# Side-chain swaps in a minibinder against a CheW-like domain

A phenylalanine near the C-terminus marks the binding site on this CheW-like domain-containing protein from unclassified Acidobacteriota. It lies in a strand among aromatic and acidic neighbors, facing a helical minibinder of 67 residues. All structures and outcomes here are computed, and no experiment supports them.

Target sequence: MKPLDSILLLKSGQSLFGIELRYIREISSDFSIFPLPAKLANISHLALLRGIPFAVVSSEYFLQIEHKVREKLVVLIGQMGIFVDEAVQSISPEQLSIQENGAESGNSFVKQVVQYRNRIIPILDIQAILNDQPDFEFISI

Starting binder: PSIEELLERGNEPVRELLARLFARIAQKRVERGEDKEEVLREFKRKMERRPSYKGVAEEFERRFLAS

Modelled complex:
Amino acid sequence: MKPLDSILLLKSGQSLFGIELRYIREISSDFSIFPLPAKLANISHLALLRGIPFAVVSSEYFLQIEHKVREKLVVLIGQMGIFVDEAVQSISPEQLSIQENGAESGNSFVKQVVQYRNRIIPILDIQAILNDQPDFEFISI
Amino acid sequence: PSIEELLERGNEPVRELLARLFARIAQKRVERGEDKEEVLREFKRKMERRPSYKGVAEEFERRFLAS
């Protein structure tokens, strides 16, 4: 039942989703991308921003979002990040109505589903995403 | 440049992040009931197949054994 923090509305392809501001450290377009040499379901790349590496979470794995353009890196807590096409706006919680909690959404990585004006927006469960630890194999030698 | 090239050049932040990621994964397998010594050997073997990952394997071992 905990009230939402303000969220940042994010866009990837045709999909909108939100992340609570307390988990966001910065947003940057100035980063280098490195593919992982390992098969991890939840981490797609490393991104370096000013010499600091971040593990980039896979929106395809967590949200089933295909992303085609990597315009911005949203830097999260835990030395993690997520690529988005656009950071649209921040939204105060009083502007949102709660449609479902995470259990009702059918996706354990979604904390809540909310409505903003005429848009239905899943809010990511950043703690669940950070705690997900699938196995790995190196891709090639 | 590739991650292997960064590691070969001694990029400490990349080494530290990779070691931390692998240690978290290994610890979860132990929490689910796998033998810690066997997990350690498996993860080290996978990393050490790549010479550039020697430093990652060493830091992984320190983090994993300390957990």
């Amino acid at each position: 039942m905990k009230p939402l923090d303000s969220i940042l509305l994010l866009k990837s392809g045709q999909s909108l989703f939100g992340i609570e501001l307390r988990y966001i450290r910065e947003i940057s377009s100035d980063f280098s991308i490195f593919p992982l040499p390992a098969k991890l379901a939840n981490i797609s790349h490393l991104a370096l921003l000013r010499g600091i590496p971040f593990a980039v979470v896979s929106s395809e794995y967590f949200l089933q979002i295909e992303h085609k353009v990597r315009e911005k890196l949203v830097v999260l807590i835990g030395q993690m990040g997520i690529f988005v096409d656009e950071a649209v706006q921040s939204i105060s919680p009083e502007q949102l109505s709660i449609q479902e909690n995470g259990a009702e959404s059918g996706n354990s990585f979604v904390k809540q589903v909310v409505q903003y004006r005429n848009r239905i927006i899943p809010i990511l469960d950043i703690q669940a995403i950070l705690n997900d630890q699938p196995d790995f194999e190196f891709i090639s030698i | 440049p590739s991650i292997e090239e960064l590691l070969e050049r001694g990029n400490e932040p990349v080494r530290e992040l990779l070691a931390r990621l692998f240690a978290r994964i290994a610890q979860k397998r132990v929490e689910r009931g796998e033998d810690k010594e066997e997990v350690l050997r498996e993860f080290k073997r996978k990393m050490e197949r790549r010479p550039s990952y020697k430093g990652v394997a060493e830091e992984f071992e320190r983090r994993f054994l300390a957990s």

That phenylalanine is target Phe136. Together with target Phe138, it meets the binder's second and third helices. The second helix also crosses target Leu46, Pro53 and Phe54, while the binder's N-terminal end rests on target Phe34. Each design swaps binder residues in the parent, meaning the best design so far, and is compared with it.

## Design 1: R24L and R29Q

Swapping Arg24 for leucine and Arg29 for glutamine, both in the second helix, is predicted to be harmful. Leu24 keeps only a faint contact with target Gln133, and Gln29 loses the arginine's tenuous reach to target Asp135. Binder Arg32 pairs with that aspartate instead, but Arg50 leaves target Phe138. Removing positive charge may suit this polar, acidic edge poorly.

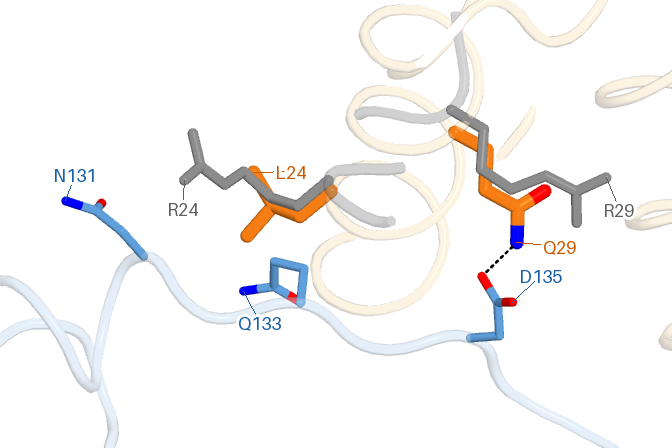
R24L and R29Q near target Asn131, Gln133 and Asp135, with old side chains in gray, new ones in orange and target residues in blue. In every panel, a dashed line is a polar contact in that particular model; the text goes by what most predictions agree on, which may be fewer bonds.

## Design 2: P1G and F22I

With glycine for the N-terminal Pro1 and isoleucine for Phe22 in the second helix, the modelled interface improves. Gly1 only brushes target Phe34, where proline packed. Ile22 keeps target Phe136 and gives up Phe138. Around it, binder Leu21, Ile25 and Met47 gain packing on target Ile43, Asp135 and Phe136, respectively. A smaller side chain at 22 may let the helices settle closer, though neither swap is tested alone. This design becomes the parent.

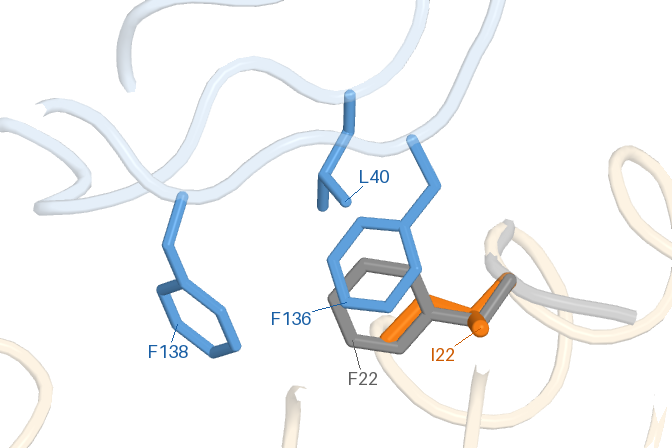
F22I beside target Leu40, Phe136 and Phe138.

## Design 3: G1Q and L6I

The predicted effect of glutamine at position 1 and isoleucine at position 6, in the first helix, is negative. Gln1 restores packing on target Phe34, and Ile6 touches the same ring as leucine did. The contacts do not explain the decline.

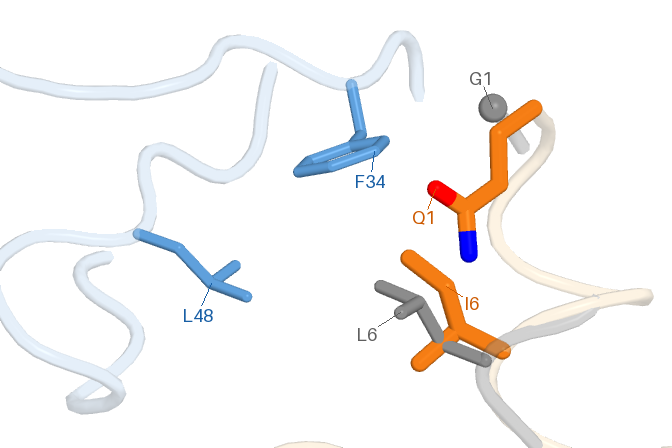
L6I and G1Q with target Phe34 and Leu48.

## Design 4: G1L and L18F

Replacing Gly1 with leucine and Leu18 with phenylalanine is predicted to weaken binding greatly. The binder has no reliable placement, so new contacts cannot be read. In the parent, Leu18 extends from the second helix onto target Leu46, where a rigid ring may not fit. The terminal swap could also contribute.

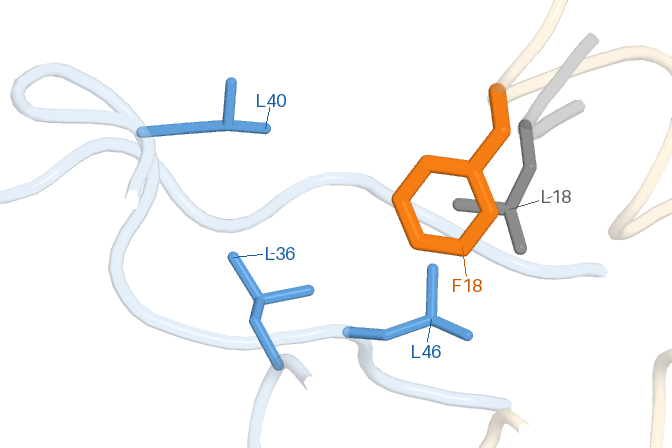
L18F near target Leu36, Leu40 and Leu46.

## Design 5: N11R and R24L

When arginine replaces the loop residue Asn11 and leucine replaces Arg24, the modelled interface deteriorates. Arg11 grazes target Leu48, as asparagine did, and also Gly51. Leu24 loses a faint contact with target Leu130, while binder Leu6 gains packing on target Leu48. These small changes give no clear cause, although R24L has now accompanied two declines.

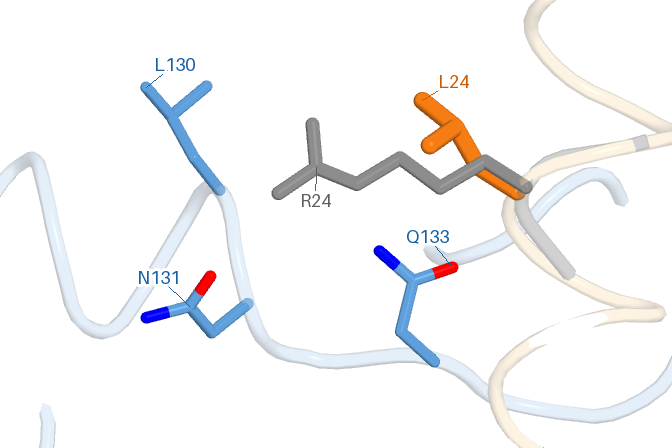
R24L beside target Leu130, Asn131 and Gln133.

## Design 6: R29K and M47G

Lysine at 29 and glycine at 47, in the third helix, are together predicted to be harmful. The parent's Arg29 forms a salt bridge with target Asp135, which lysine fails to keep despite its charge. Glycine removes Met47's packing on target Phe136 and Phe138, and binder Lys46 loses its salt bridge with target Glu137. Glycine probably leaves a gap over the rings and may loosen the helix.

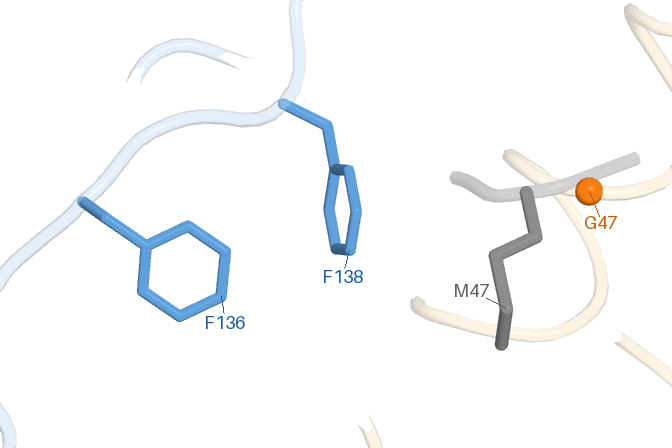
M47G opposite target Phe136 and Phe138.

## Design 7: N11I and K46H

Isoleucine for Asn11, combined with histidine for Lys46 in the third helix, is predicted to weaken binding. Ile11 makes no lasting target contact. Lys46 packed on target Phe136 and Phe138, hydrogen-bonded to the Phe136 backbone and formed a salt bridge with Glu137. Of these, histidine retains only the Phe138 packing. Being shorter and mostly uncharged, it seems a poor substitute for lysine's long chain and charged tip.

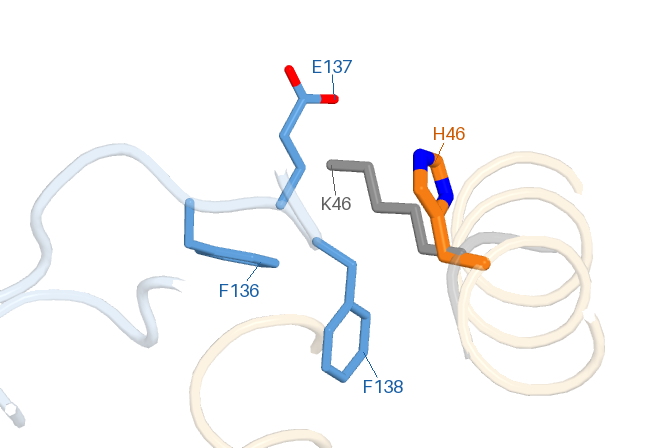
K46H alongside target Phe136, Glu137 and Phe138.

## Design 8: I25V and R50Q

Valine for Ile25 in the second helix and glutamine for the loop residue Arg50 are predicted to be harmless, with no clear gain. Val25 loses target Leu40 but still packs on Gln133, Asp135 and Phe136. Gln50 lies against target Phe138 as arginine did, suggesting that this contact needs no charge. The parent is unchanged.

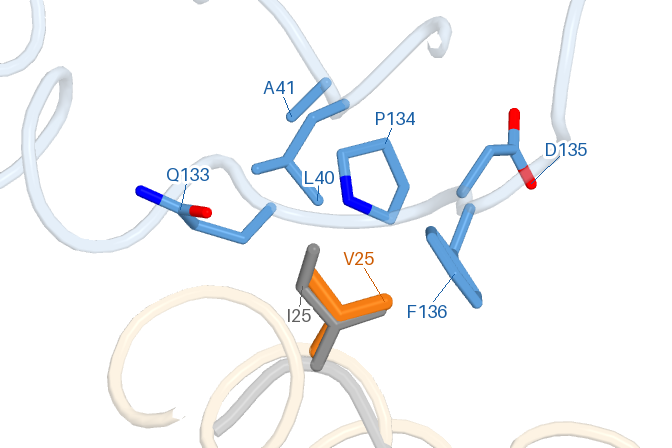
I25V among target Leu40, Ala41, Gln133, Pro134, Asp135 and Phe136.

## Design 9: E4H and L17W

With histidine for Glu4 in the first helix and tryptophan for Leu17 in the second, the modelled interface deteriorates sharply. His4 adds only a marginal contact with target Ile141. Trp17 keeps target Pro53 and Phe54, loses Gln79 and reaches Leu36, Leu46 and Ala55. Meanwhile binder Val14 moves from target Pro53 to Leu46, and binder Lys46 loses its backbone hydrogen bond. The large ring seems to gain its contacts by disturbing others.

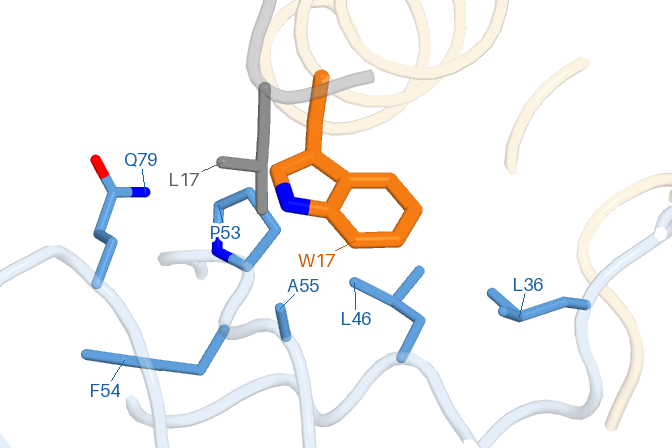
L17W with target Leu36, Leu46, Pro53, Phe54, Ala55 and Gln79.

## Design 10: L17K and L18M

Changing the adjacent Leu17 and Leu18 to lysine and methionine has a negative predicted effect. The binder adopts a different pose. Lys17 keeps target Pro53 but loses Phe54 and Gln79, and Met18 leaves target Leu46 for Phe34 and Pro53. The leucines plausibly hold the helix in register on this nonpolar patch.

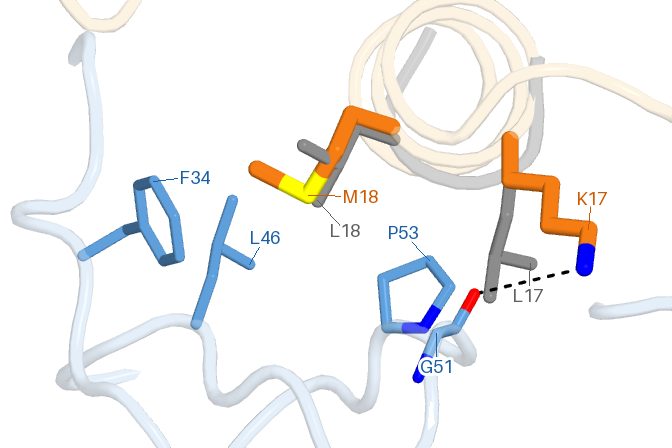
L17K and L18M near target Phe34, Leu46, Gly51 and Pro53, with the old binder overlaid on the new pose.

## Design 11: N11R and K28A

Arginine at 11, paired with alanine for Lys28 in the second helix, is predicted to be harmful. Arg11 skims target Leu48 like its predecessor, and Ala28 still packs on target Gln133. Binder Ile25 loses target Asp135, but the contacts otherwise say little about the cause.

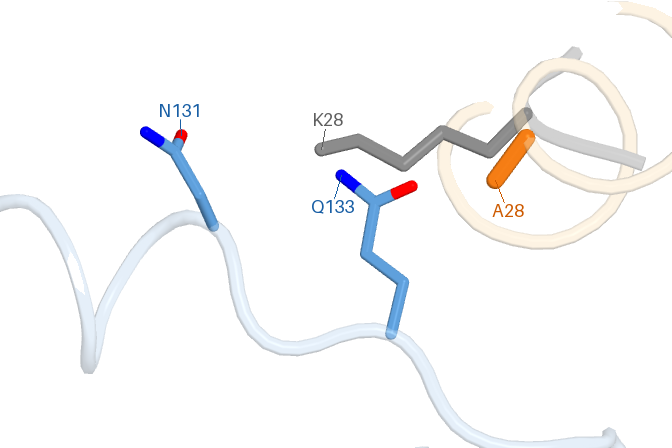
K28A next to target Asn131 and Gln133.

## Design 12: I25K and F43K

Lysines in place of Ile25 and the third helix's Phe43 are predicted to weaken binding severely. Lys25 abandons target Leu40, Gln133, Asp135 and Phe136, and merely grazes Lys39. Lys43 loses the phenylalanine's packing on target Phe136. The pose shifts, and binder Ile22 also leaves that ring. The likely cause is the cost of burying charge in a hydrophobic cluster.

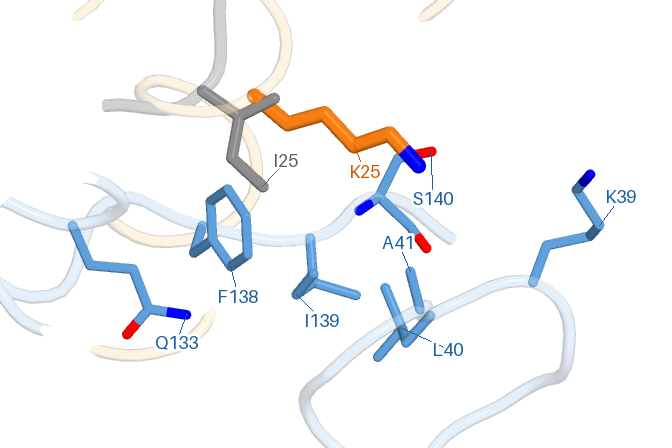
I25K with target Lys39, Leu40, Ala41, Gln133, Phe138, Ile139 and Ser140.

## Design 13: I25A and Y53W

Alanine at 25 and tryptophan for Tyr53, in the fourth helix, are predicted to be helpful. Ala25 gives up isoleucine's packing, keeping only light contact with target Leu40 and Gln133, while binder Leu21 now packs on Leu40. Trp53 meets target Pro37 and Phe138 as tyrosine did, but its broader ring may cover them better. Both swaps are carried forward in the new parent.

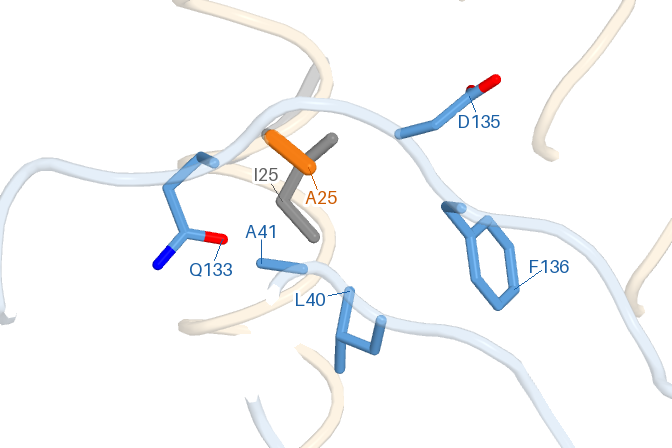
I25A near target Leu40, Ala41, Gln133, Asp135 and Phe136.

## Design 14: I22Y and W53Y

The predicted effect of placing tyrosine at both 22 and 53 is negative. Tyr22 packs on target Leu40 and Phe136 like isoleucine, whereas Tyr53 keeps target Pro37 but loses Phe138. The salt bridges from binder Arg29 and Lys46 both disappear. The result fits a preference for a compact residue at 22, a larger ring at 53, or both.

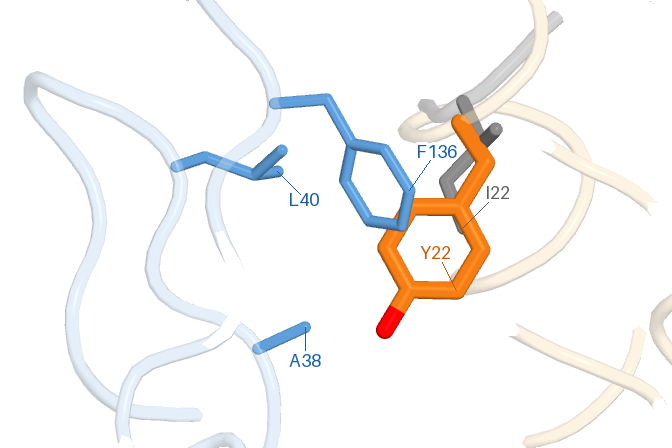
I22Y beside target Ala38, Leu40 and Phe136.

## Design 15: P13K and M47I

Lysine for Pro13 in the second helix and isoleucine for Met47 leave the modelled interface about as good as before. Lys13 still packs on target Pro53. Ile47 keeps target Phe136 but loses Phe138, as does binder Lys46. New hydrogen bonds from binder Arg24 and Lys28 to target Asn131 may compensate. Neither swap is kept.

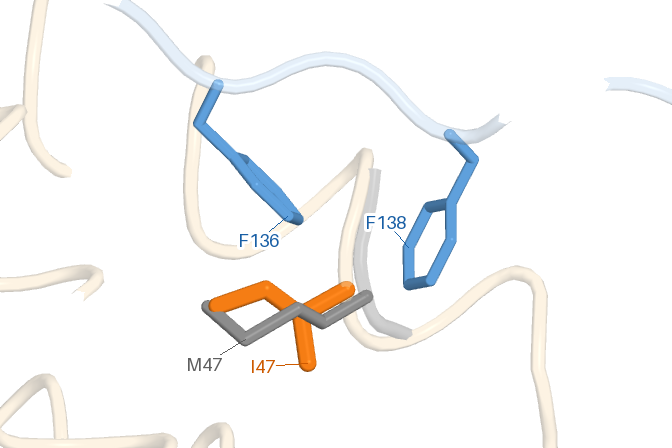
M47I facing target Phe136 and Phe138.

## Design 16: L6Q and K46H

Combining glutamine at 6 with histidine at 46 is predicted to be very harmful. Gln6 still touches target Phe34, though it offers the ring a more polar surface than leucine. His46 again keeps target Phe138 while losing the Glu137 salt bridge and the Phe136 backbone hydrogen bond. Binder Leu21, Arg29 and Met47 lose contacts too. The repeated pattern points to Lys46 as an anchor, although Gln6 may add to the damage.

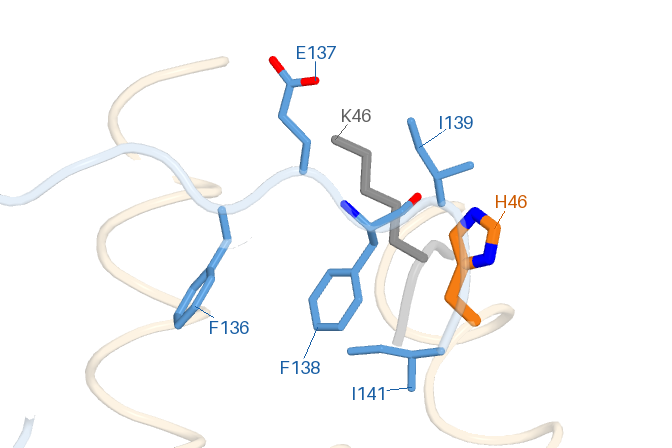
K46H with target Phe136, Glu137, Phe138, Ile139 and Ile141.

## Design 17: L18Y and K46R

Tyrosine for Leu18 and arginine for Lys46 have a strongly negative predicted effect. No dependable pose emerges to show what replaces Leu18's packing on target Leu46 or Lys46's bonds to target Phe136 and Glu137. This echoes the earlier aromatic swap at 18, so crowding there is plausible, and arginine cannot be judged separately.

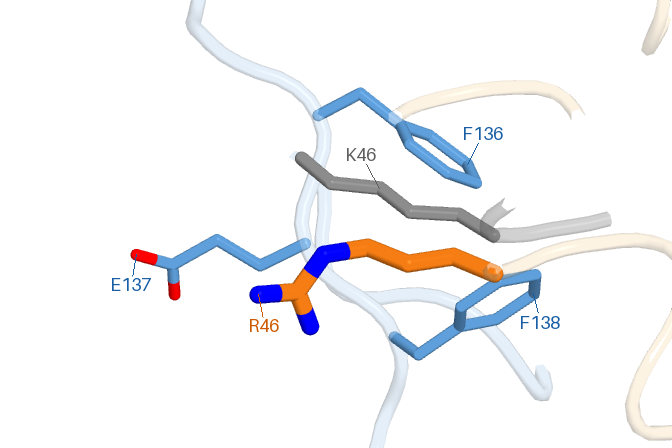
K46R near target Phe136, Glu137 and Phe138.

## Design 18: I22V and F43Y

Valine at 22 with tyrosine at 43 is predicted to neither strengthen nor weaken binding appreciably. Val22 keeps target Phe136 but loses Leu40. Tyr43 preserves the packing on Phe136 and adds a hydrogen bond to its backbone, while binder Arg29 loses its salt bridge with target Asp135. The gain and losses may cancel, and the parent stays.

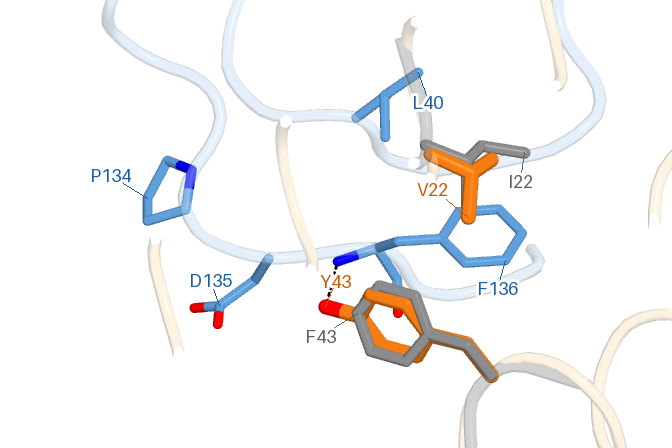
F43Y and I22V around target Leu40, Pro134, Asp135 and Phe136.

## The resulting binder

Design 13 is the best overall, carrying P1G, F22I, I25A and Y53W. Its interface is modelled with confidence and is predicted to be far better than the starting one.

Final binder: GSIEELLERGNEPVRELLARLIARAAQKRVERGEDKEEVLREFKRKMERRPSWKGVAEEFERRFLAS

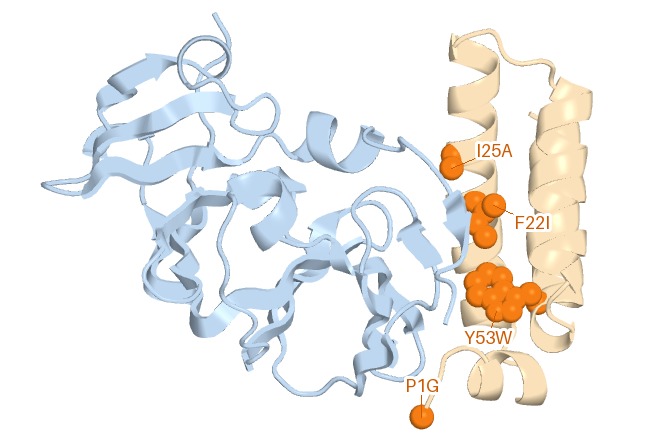
The final complex, with the target in pale blue, the binder in pale orange and side chains that differ from the start as orange spheres.

## What the predictions favor

The predictions favor close hydrophobic packing around target Phe136 and Phe138. On the binder, this means a compact branched residue at 22, phenylalanine or tyrosine at 43, and methionine or isoleucine at 47. Tryptophan at 53 spans target Pro37 and Phe138, alongside a small nonpolar residue at 25. Lysine is preferred at 46, where it reaches both target Glu137 and the Phe136 backbone. Arg29 pairs with target Asp135, though that bridge can be lost without a net penalty.

Across the rest of the site, the models favor leucines at binder positions 17 and 18, against target Pro53, Phe54 and Leu46. Binder Leu21 covers target Leu40 and Ile43, while Ile3 and Leu6 cover target Phe34.

The swaps to avoid are aromatic rings at 17 or 18, lysine at 17, 25 or 43, histidine at 46 and glycine at 47. Designs replacing Asn11 or Arg24 also fare worse, for less evident reasons. Because every swap comes with a partner, these preferences remain inferences about the predicted interface.